Scientist: The target is a fibronectin type III-like domain-containing protein from Actinomycetes.

Target sequence: MDPTPAFAFGHGLSYTTFEWCDAAGDAQWPVDGDATVRVTVRNTGTRAGTEVVQLYLHDPVAQVTRPVVRLVGFTRVPLEPGESARVTFTVPADVTAFTGLRGRRVVEPGDVELRFGRSAGDFVAAVPLRLAGDEREVGHERRFQAVARVDRGTPVPRQSVREGQGAGETTA

Starting minibinder sequence: HHSFSFNMSPEQLERFIHYLFYYLEDEDSEFLQRMASILAGALAAGDGEEEVEIEIDEDEELTEEEFQEFMRLLREFLAEAHHH

Predicted structure:
């Protein structure tokens, strides 16, 4: 294989296409526990490909110029044509912690968003959550990233109707 | 301002991003958070490639200390990966 086939090199084009749907998750997020959020990704093209599903935390604390977003997890999702996968992140509240006075890391209750995206500038869905409970200082043993699980769907044995009809510009 | 590039397989890049997360657990580093996001984007853009070229362009405003820290982490990661 030629390592320099620069087709779409640096352009961000994928060899296939993906659709994201059914983003959902917990609405309540204990300040001392985890929340789960999930999204479905499907390869809608005709070639195998890998989607990189990224999860960002949006801190809604008012910013004068722009909100702060922070990568908290990601996973690679290789998919055959037509294949779907359900991506679930388990997210510890510790990812929301900020460093206050004297270097203490604190989880505060409040409203936040977890955003699914292809990059920090390309979000496709958001899950609003409420961090619930009392303010809590994070200890020395902390979990600072989401853990992903990928549940692949069963391949759908779709027939050539889609392939034969896909060139529908030509009427028979 | 610093501009540099390097190459990794998608698997190495995935591991490197996780390596940076390890340091974020011990340090509240806005710079490393930005770098992790950039690298995740590069991983996404490298779909199907045997190697992903990562360029940190001149628009990334790294201080000398940030540049040296990133280069240190990169070298440490690559040194451990080479013994594989």
């Amino acid at each position: 294989m030629d390592p320099t086939p620069a087709f779409a090199f640096g352009h961000g084009l994928s060899y296939t296409t993906f659709e994201w749907c059914d983003a959902a998750g917990d609405a309540q997020w204990p300040v001392d526990g985890d929340a789960t959020v999930r999204v479905t990704v499907r390869n809608t093209g005709t070639r195998a490909g890998t989607e990189v599903v990224q999860l960002y935390l949006h801190d809604p604390v008012a910013q004068v110029t722009r909100p702060v977003v922070r990568l908290v997890g990601f996973t690679r999702v290789p998919l055959e044509p037509g294949e779907s996968a359900r991506v679930t992140f388990t997210v510890p509240a510790d990812v929301t912690a900020f460093t206050g006075l004297r270097g203490r890391r604190v989880v505060e209750p409040g409203d936040v968003e977890l955003r699914f995206g292809r990059s920090a500038g390309d979000f496709v869905a958001a899950v609003p959550l409420r961090l619930a409970g009392d303010e809590r200082e994070v200890g020395h043993e902390r979990r600072f990233q989401a853990v992903a699980r990928v549940d692949r769907g069963t391949p759908v044995p779709r027939q050539s109707v889609r392939e034969g009809q896909g060139a529908g510009e030509t009427t028979a | 301002h610093h501009s540099f590039s390097f190459n990794m397989s998608p698997e190495q890049l995935e591991r490197f991003i996780h390596y940076l997360f390890y340091y974020l657990e011990d340090e509240d580093s806005e710079f490393l958070q930005r770098m992790a996001s950039i690298l995740a984007g590069a991983l996404a853009a490298g779909d199907g490639e045997e190697e992903v070229e990562i360029e940190i362009d001149e628009d990334e405003e790294l201080t000398e200390e940030e540049f040296q820290e990133f280069m240190r982490l990169l070298r440490e990661f690559l040194a451990e990966a080479h013994h594989h």

Colleague: All the structures and binding effects we discuss are computed predictions, and none is a measurement.

Scientist: What happens with D28→P + Q33→K in the binder?

Colleague: Loop residue D28 grazes target T99, while Q33, in helix 2, rests against target R70 and hydrogen-bonds to the backbone of L71. The variant is predicted to bind worse. P28 reaches target R105, but K33 loses the hydrogen bond and puts a positive charge beside R70, a plausible source of repulsion. The starting design remains the parent, on which further substitutions are made.

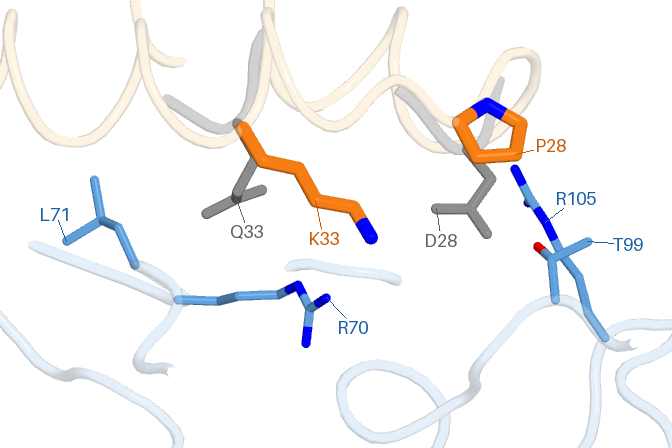
Binder D28→P + Q33→K near target R70, L71, T99 and R105, with old side chains gray, new ones orange and target residues blue. Throughout, dashed lines are the polar contacts of just the one model drawn; the text follows the consensus of the predictions, so the two can differ.

Scientist: And E14→F + E50→H?

Colleague: E14, in helix 1, lies against target F74 and R76 and forms a salt bridge with the arginine. Loop residue E50 has no lasting contact. The calculation strongly disfavors this pair. F14 touches target F74, T75 and R76, but the binder shifts and its E11 also loses a bridge to R76. Aromatic contact apparently cannot make up for the lost charge pairing.

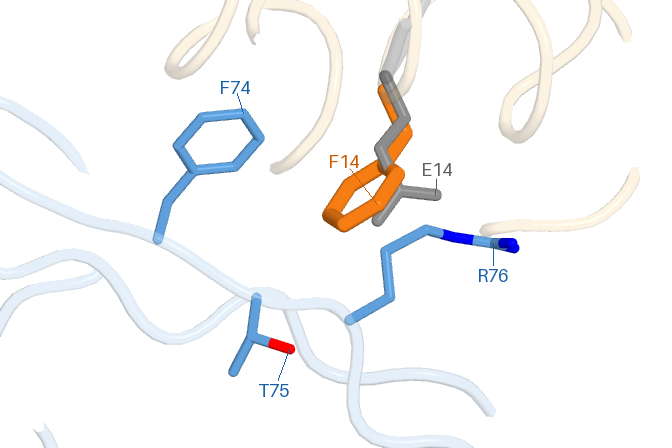
Binder E14→F beside target F74, T75 and R76.

Scientist: How does F21→E + A36→L fare?

Colleague: F21, in helix 1, nestles among target L71, V72, F74 and Q145, and A36, in helix 2, just brushes L71. By the score, the variant is far inferior. It cannot be placed reliably on the target, so its contacts are unknown. Burying a carboxylate in that largely nonpolar patch is probably costly, though L36 may contribute.

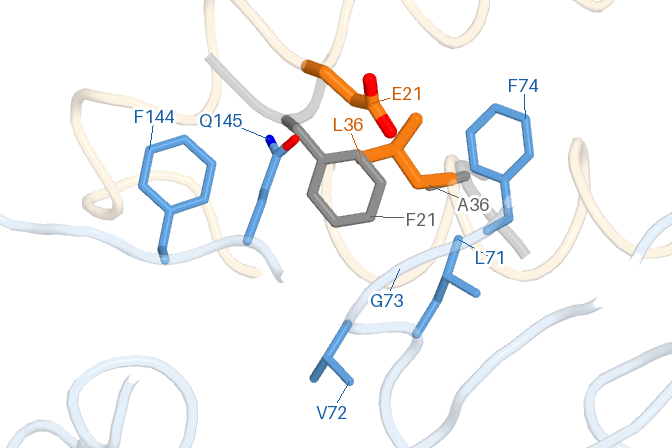
Binder F21→E + A36→L with target L71, V72, F74 and Q145.

Scientist: What about I17→W + E25→D?

Colleague: I17, in helix 1, leans on target F74. Loop residue E25 touches target F144 and hydrogen-bonds through its backbone to R105 and R142. Predicted binding is much worse, with no dependable bound arrangement. Tryptophan may be too bulky beside F74, but this pair alone cannot separate the two substitutions.

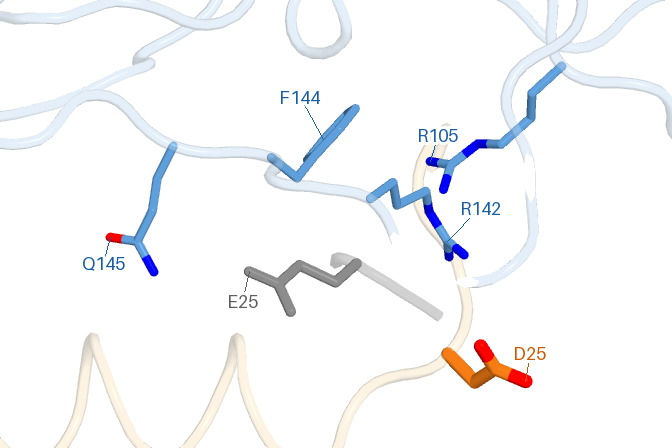
Binder E25→D, overlaid on the parent's pose, near target R105, R142 and F144.

Scientist: Suppose we take E14→L + S37→G.

Colleague: E14 pairs with target R76, and S37, in helix 2, lightly touches target Y56, L71 and A120. The combination is predicted to destabilize the complex greatly, and the binder's position becomes uncertain. Leucine cannot form a salt bridge and glycine tends to loosen helices, so either could be responsible.

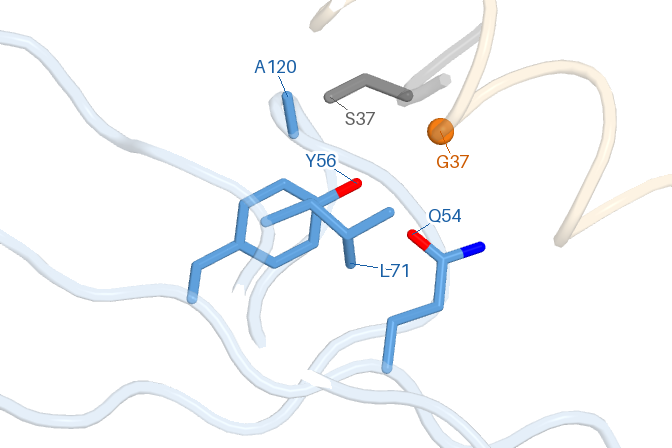
Binder S37→G near target Q54, Y56, L71 and A120.

Scientist: What does E25→D + L43→Q do?

Colleague: E25 holds the loop against target R105, R142 and F144, while L43, in helix 2, fits against target V52, F74 and R76. This variant is heavily disfavored by the calculation. No trustworthy complex emerges, but a polar amide seems a poor replacement for leucine next to valine and phenylalanine.

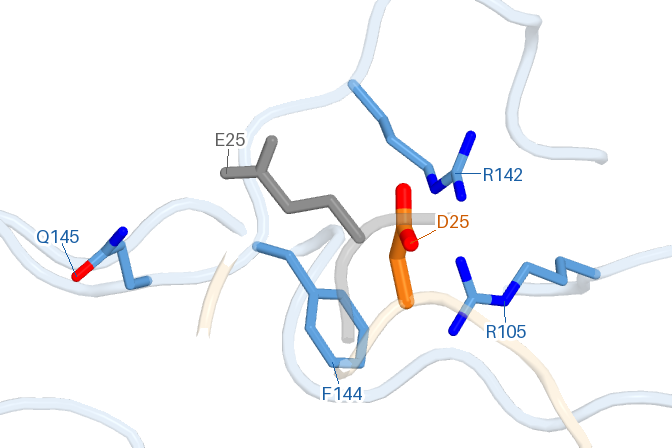
Binder E25→D, superimposed on the parent's pose, with target R105, R142 and F144.

Scientist: And S37→E + L43→I?

Colleague: S37 skims the target around Y56, and L43 covers target V52, F74 and R76. The variant is predicted to bind much worse. E37 meets target Y56 and L71, I43 keeps leucine's partners, and binder D26 loses its salt bridge to target R142. These contacts hardly explain so large a drop. A charge beside nonpolar groups, or isoleucine's branching near the helix backbone, might matter.

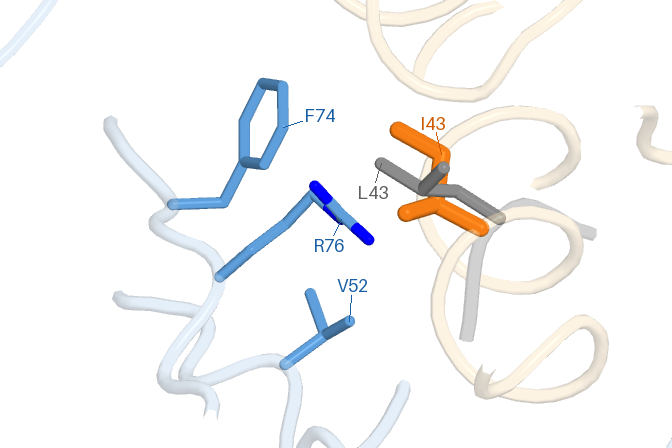
Binder L43→I against target V52, F74 and R76.

Scientist: How about E25→R + L43→I?

Colleague: E25 sits by target R105, R142 and F144, and L43 by V52, F74 and R76. The result is far inferior by the score. R25 keeps F144 but loses the backbone hydrogen bonds, and I43 leaves F74. The salt bridges from binder E14 and D26 also disappear. An arginine approaching target arginines may be repelled, although I43 could share the blame.

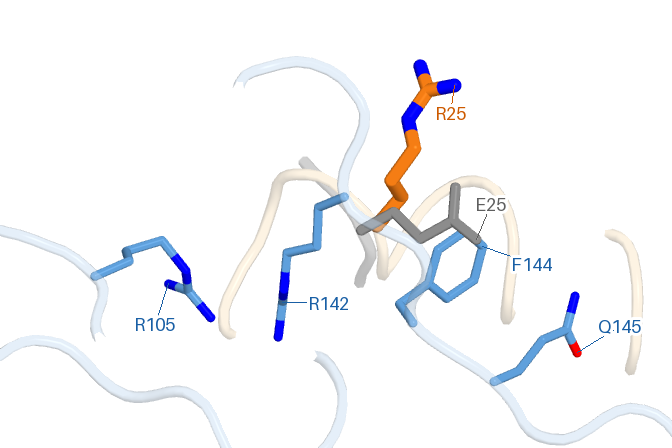
Binder E25→R near target R105, R142 and F144.

Scientist: What comes of E11→R + L43→Q?

Colleague: E11, in helix 1, forms a salt bridge with target R76, which L43 touches along with V52 and F74. A large destabilization is predicted. The binder moves, R11 finds no steady partner, and both Q43 and binder A44 lose target V52. A new hydrogen bond from binder S37 to target Y56 apparently does not compensate. Replacing L43 is a recurring suspect, though never an isolated one.

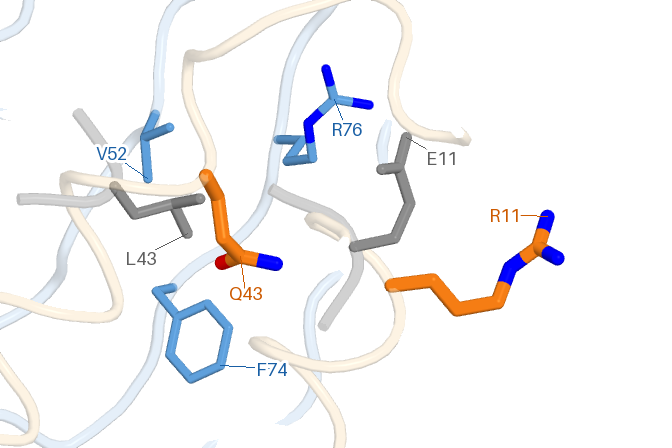
Binder E11→R + L43→Q with target V52, F74 and R76.

Scientist: Consider F21→N + A40→T.

Colleague: F21 occupies the target patch of L71, V72, F74 and Q145. A40, in helix 2, touches target Q54 and hydrogen-bonds to it through the backbone. The calculation strongly disfavors the variant and gives no reliable placement. Small, polar asparagine probably cannot cover the surface that the phenyl ring does, and threonine's share is unknown.

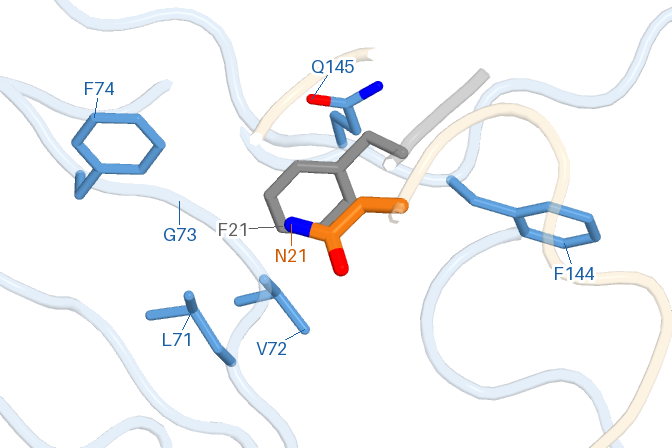
Binder F21→N beside target L71, V72, F74 and Q145.

Scientist: What about L24→Q + Q33→N?

Colleague: L24, in helix 1, makes a backbone hydrogen bond to target R105, and Q33 contacts target R70 and the L71 backbone. This variant is superior by the score and becomes the parent. N33 keeps glutamine's contacts and also settles against L71, while Q24 only grazes R105. The binder shifts, gaining hydrogen bonds from S37 to target Y56 and from the G48 backbone to target R76. It gives up the D26 bridge to target R142 and the D47 contact with target T50. The shorter amide may let helix 2 sit more snugly, but neither substitution can be credited alone.

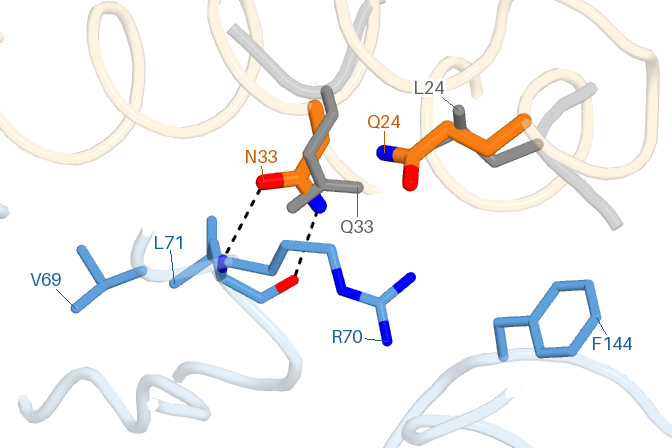
Binder L24→Q + Q33→N with target V69, R70, L71 and F144.

Scientist: From that parent, what does F21→H + I54→L give?

Colleague: F21 still contacts target L71, V72, F74 and Q145, whereas I54, in strand 2, has no stable target partner. Binding is predicted to be worse. In a shifted complex, H21 retains L71 and Q145 but loses V72 and F74, and binder G48 loses its hydrogen bond. As with glutamate and asparagine, the likely problem is too little nonpolar surface.

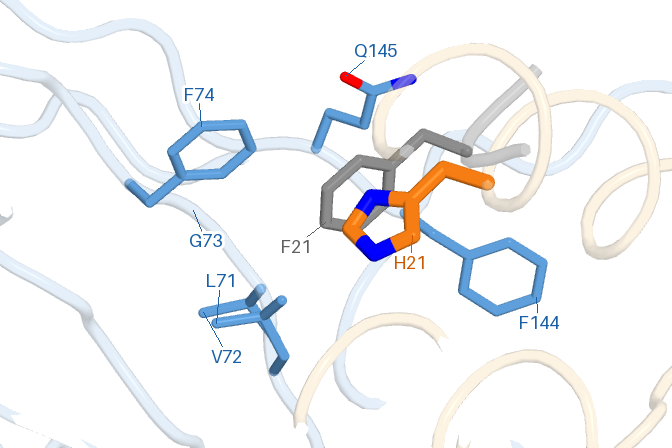
Binder F21→H among target L71, V72, F74 and Q145.

Scientist: And Y22→Q + S37→I?

Colleague: Y22, in helix 1, makes no persistent contact, and S37 now hydrogen-bonds to target Y56. The pair is predicted to stabilize the complex, so both substitutions enter the parent. The binder repositions, with I37 lying against Y56. A nonpolar side chain may suit that ring better than serine, glycine or glutamate, though an indirect effect of Q22 remains possible.

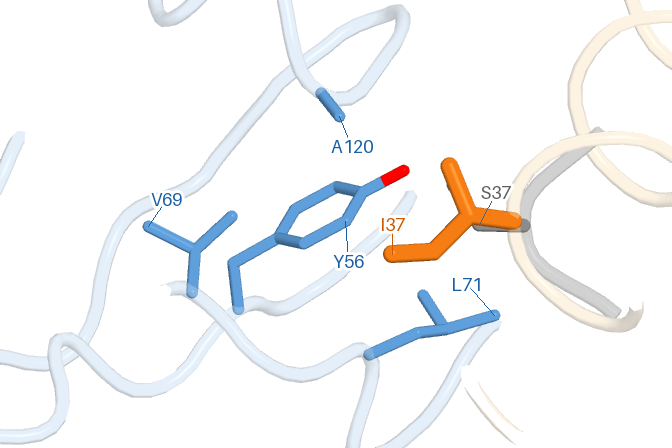
Binder S37→I near target Y56, V69, L71 and A120.

Scientist: How does E25→D + G46→A compare?

Colleague: In this parent, E25 touches target F144 and bonds through its backbone to R105, and loop residue G46 brushes target Y15. The score is essentially level, so the parent stays. D25 forms salt bridges with target R105 and R142, and A46 has no steady contact. As the binder shifts, its D47 gains a hydrogen bond to the target T50 backbone, while its G48 loses the one to R76. Gains and losses may cancel.

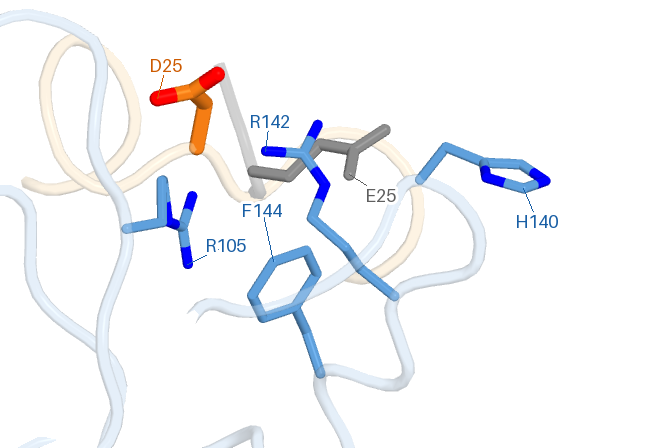
Binder E25→D with target R105, H140, R142 and F144.

Scientist: What if the pair is H1→G + E25→D?

Colleague: H1, at the binder's tip, has no regular partner, and E25 has target R105 and F144. Predicted binding is about unchanged, and neither substitution is kept. Here D25 only skims R105, so its salt bridges look unreliable. Tolerance of aspartate suggests that I17→W and L43→Q drive the losses in their pairings with it, although those have a different parent.

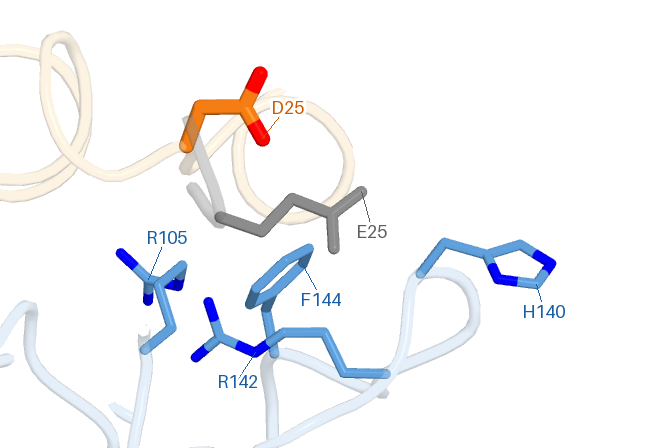
Binder E25→D near target R105, H140, R142 and F144.

Scientist: And E25→D + A40→V?

Colleague: E25 again starts at target R105 and F144, and A40 now makes only glancing contact with target Q54 and L71. The calculation has no clear preference, leaving the parent in place. D25 bridges to target R142 and touches F144, while V40 presses against target Q54, L71 and F74. There seems to be room for valine, but the added contact brings no evident benefit.

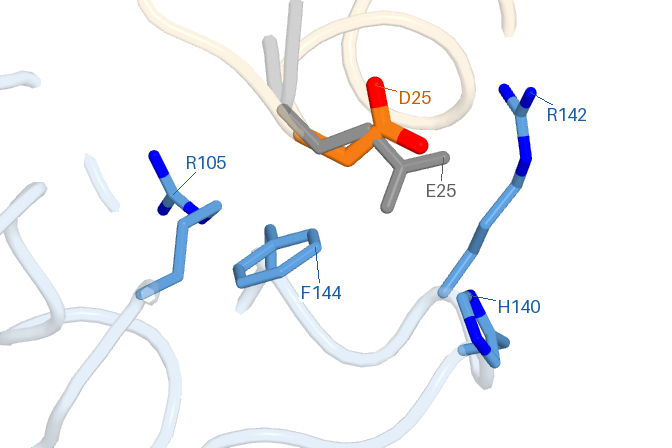
Binder E25→D beside target R105, H140, R142 and F144.

Scientist: What happens with E11→H + A42→L?

Colleague: E11 pairs with target R76, and A42, in helix 2, has no consistent contact. The variant is predicted to bind about as well as the parent and is not carried forward. Neither new residue engages the target steadily. The E11 salt bridge therefore looks dispensable, perhaps because water competes for those charges.

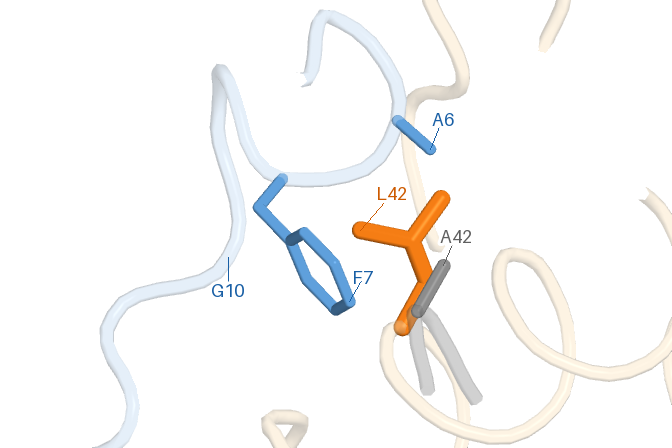
Binder A42→L with target A6, F7 and G10.

Scientist: How about L43→F + A44→V?

Colleague: L43 lies on target V52, F74 and R76, and its helix neighbor A44 also touches V52. This pair is predicted to destabilize the complex severely. F43 keeps the same partners, but V44 leaves V52 and merely grazes target L13. The binder is displaced, separating its F21 from target F74 and its E11 from R76. The extra bulk probably pries the surfaces apart.

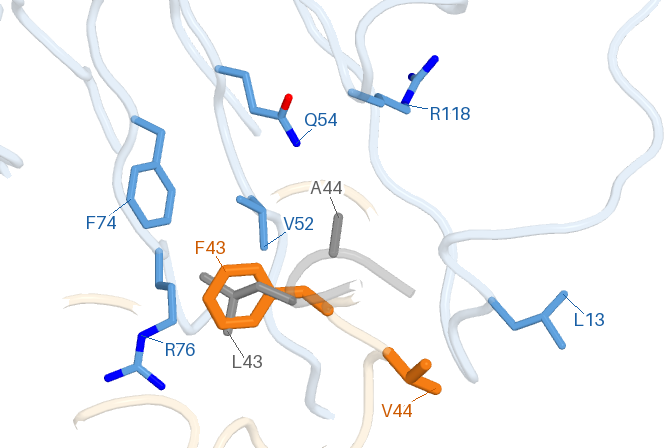
Binder L43→F + A44→V near target L13, V52, F74 and R76.

Scientist: Which design comes out best overall?

Colleague: The one carrying Y22→Q + L24→Q + Q33→N + S37→I, which is predicted to bind better than the start and has a confidently modelled interface.

Its sequence: HHSFSFNMSPEQLERFIHYLFQYQEDEDSEFLNRMAIILAGALAAGDGEEEVEIEIDEDEELTEEEFQEFMRLLREFLAEAHHH

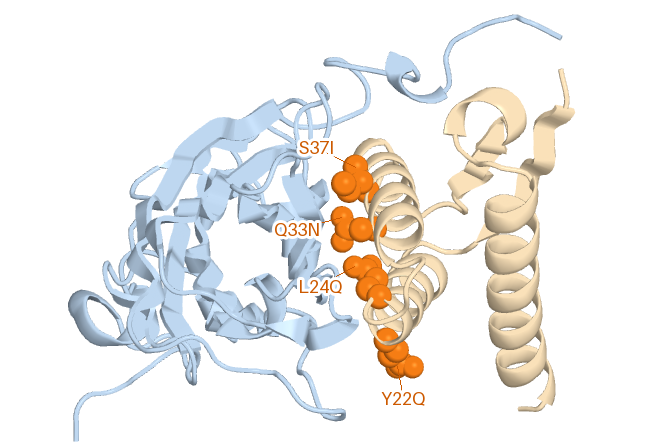
The whole final complex, with the target pale blue, the binder pale orange and the side chains that differ from the start as orange spheres.

Scientist: So what does this target want from a binder?

Colleague: The predictions favor a closely fitted nonpolar center, with binder I17, F21, L43 and A44 covering target V52, L71, V72 and F74. Around it, they favor an acid at binder position 14 for target R76, a short neutral amide at 33 for the target L71 backbone, and a nonpolar side chain at 37 for target Y56. Either acid serves at 25, and positions 11 and 40 allow some latitude.

Because the substitutions come in pairs, each preference is an inference. Still, the predictions argue against polar replacements for F21, removing the E14 charge, adding bulk at 17 or 44, and placing positive charges at 25 or 33, near target arginines. They also favor keeping leucine at 43, since every variant replacing it, even with isoleucine, is strongly disfavored.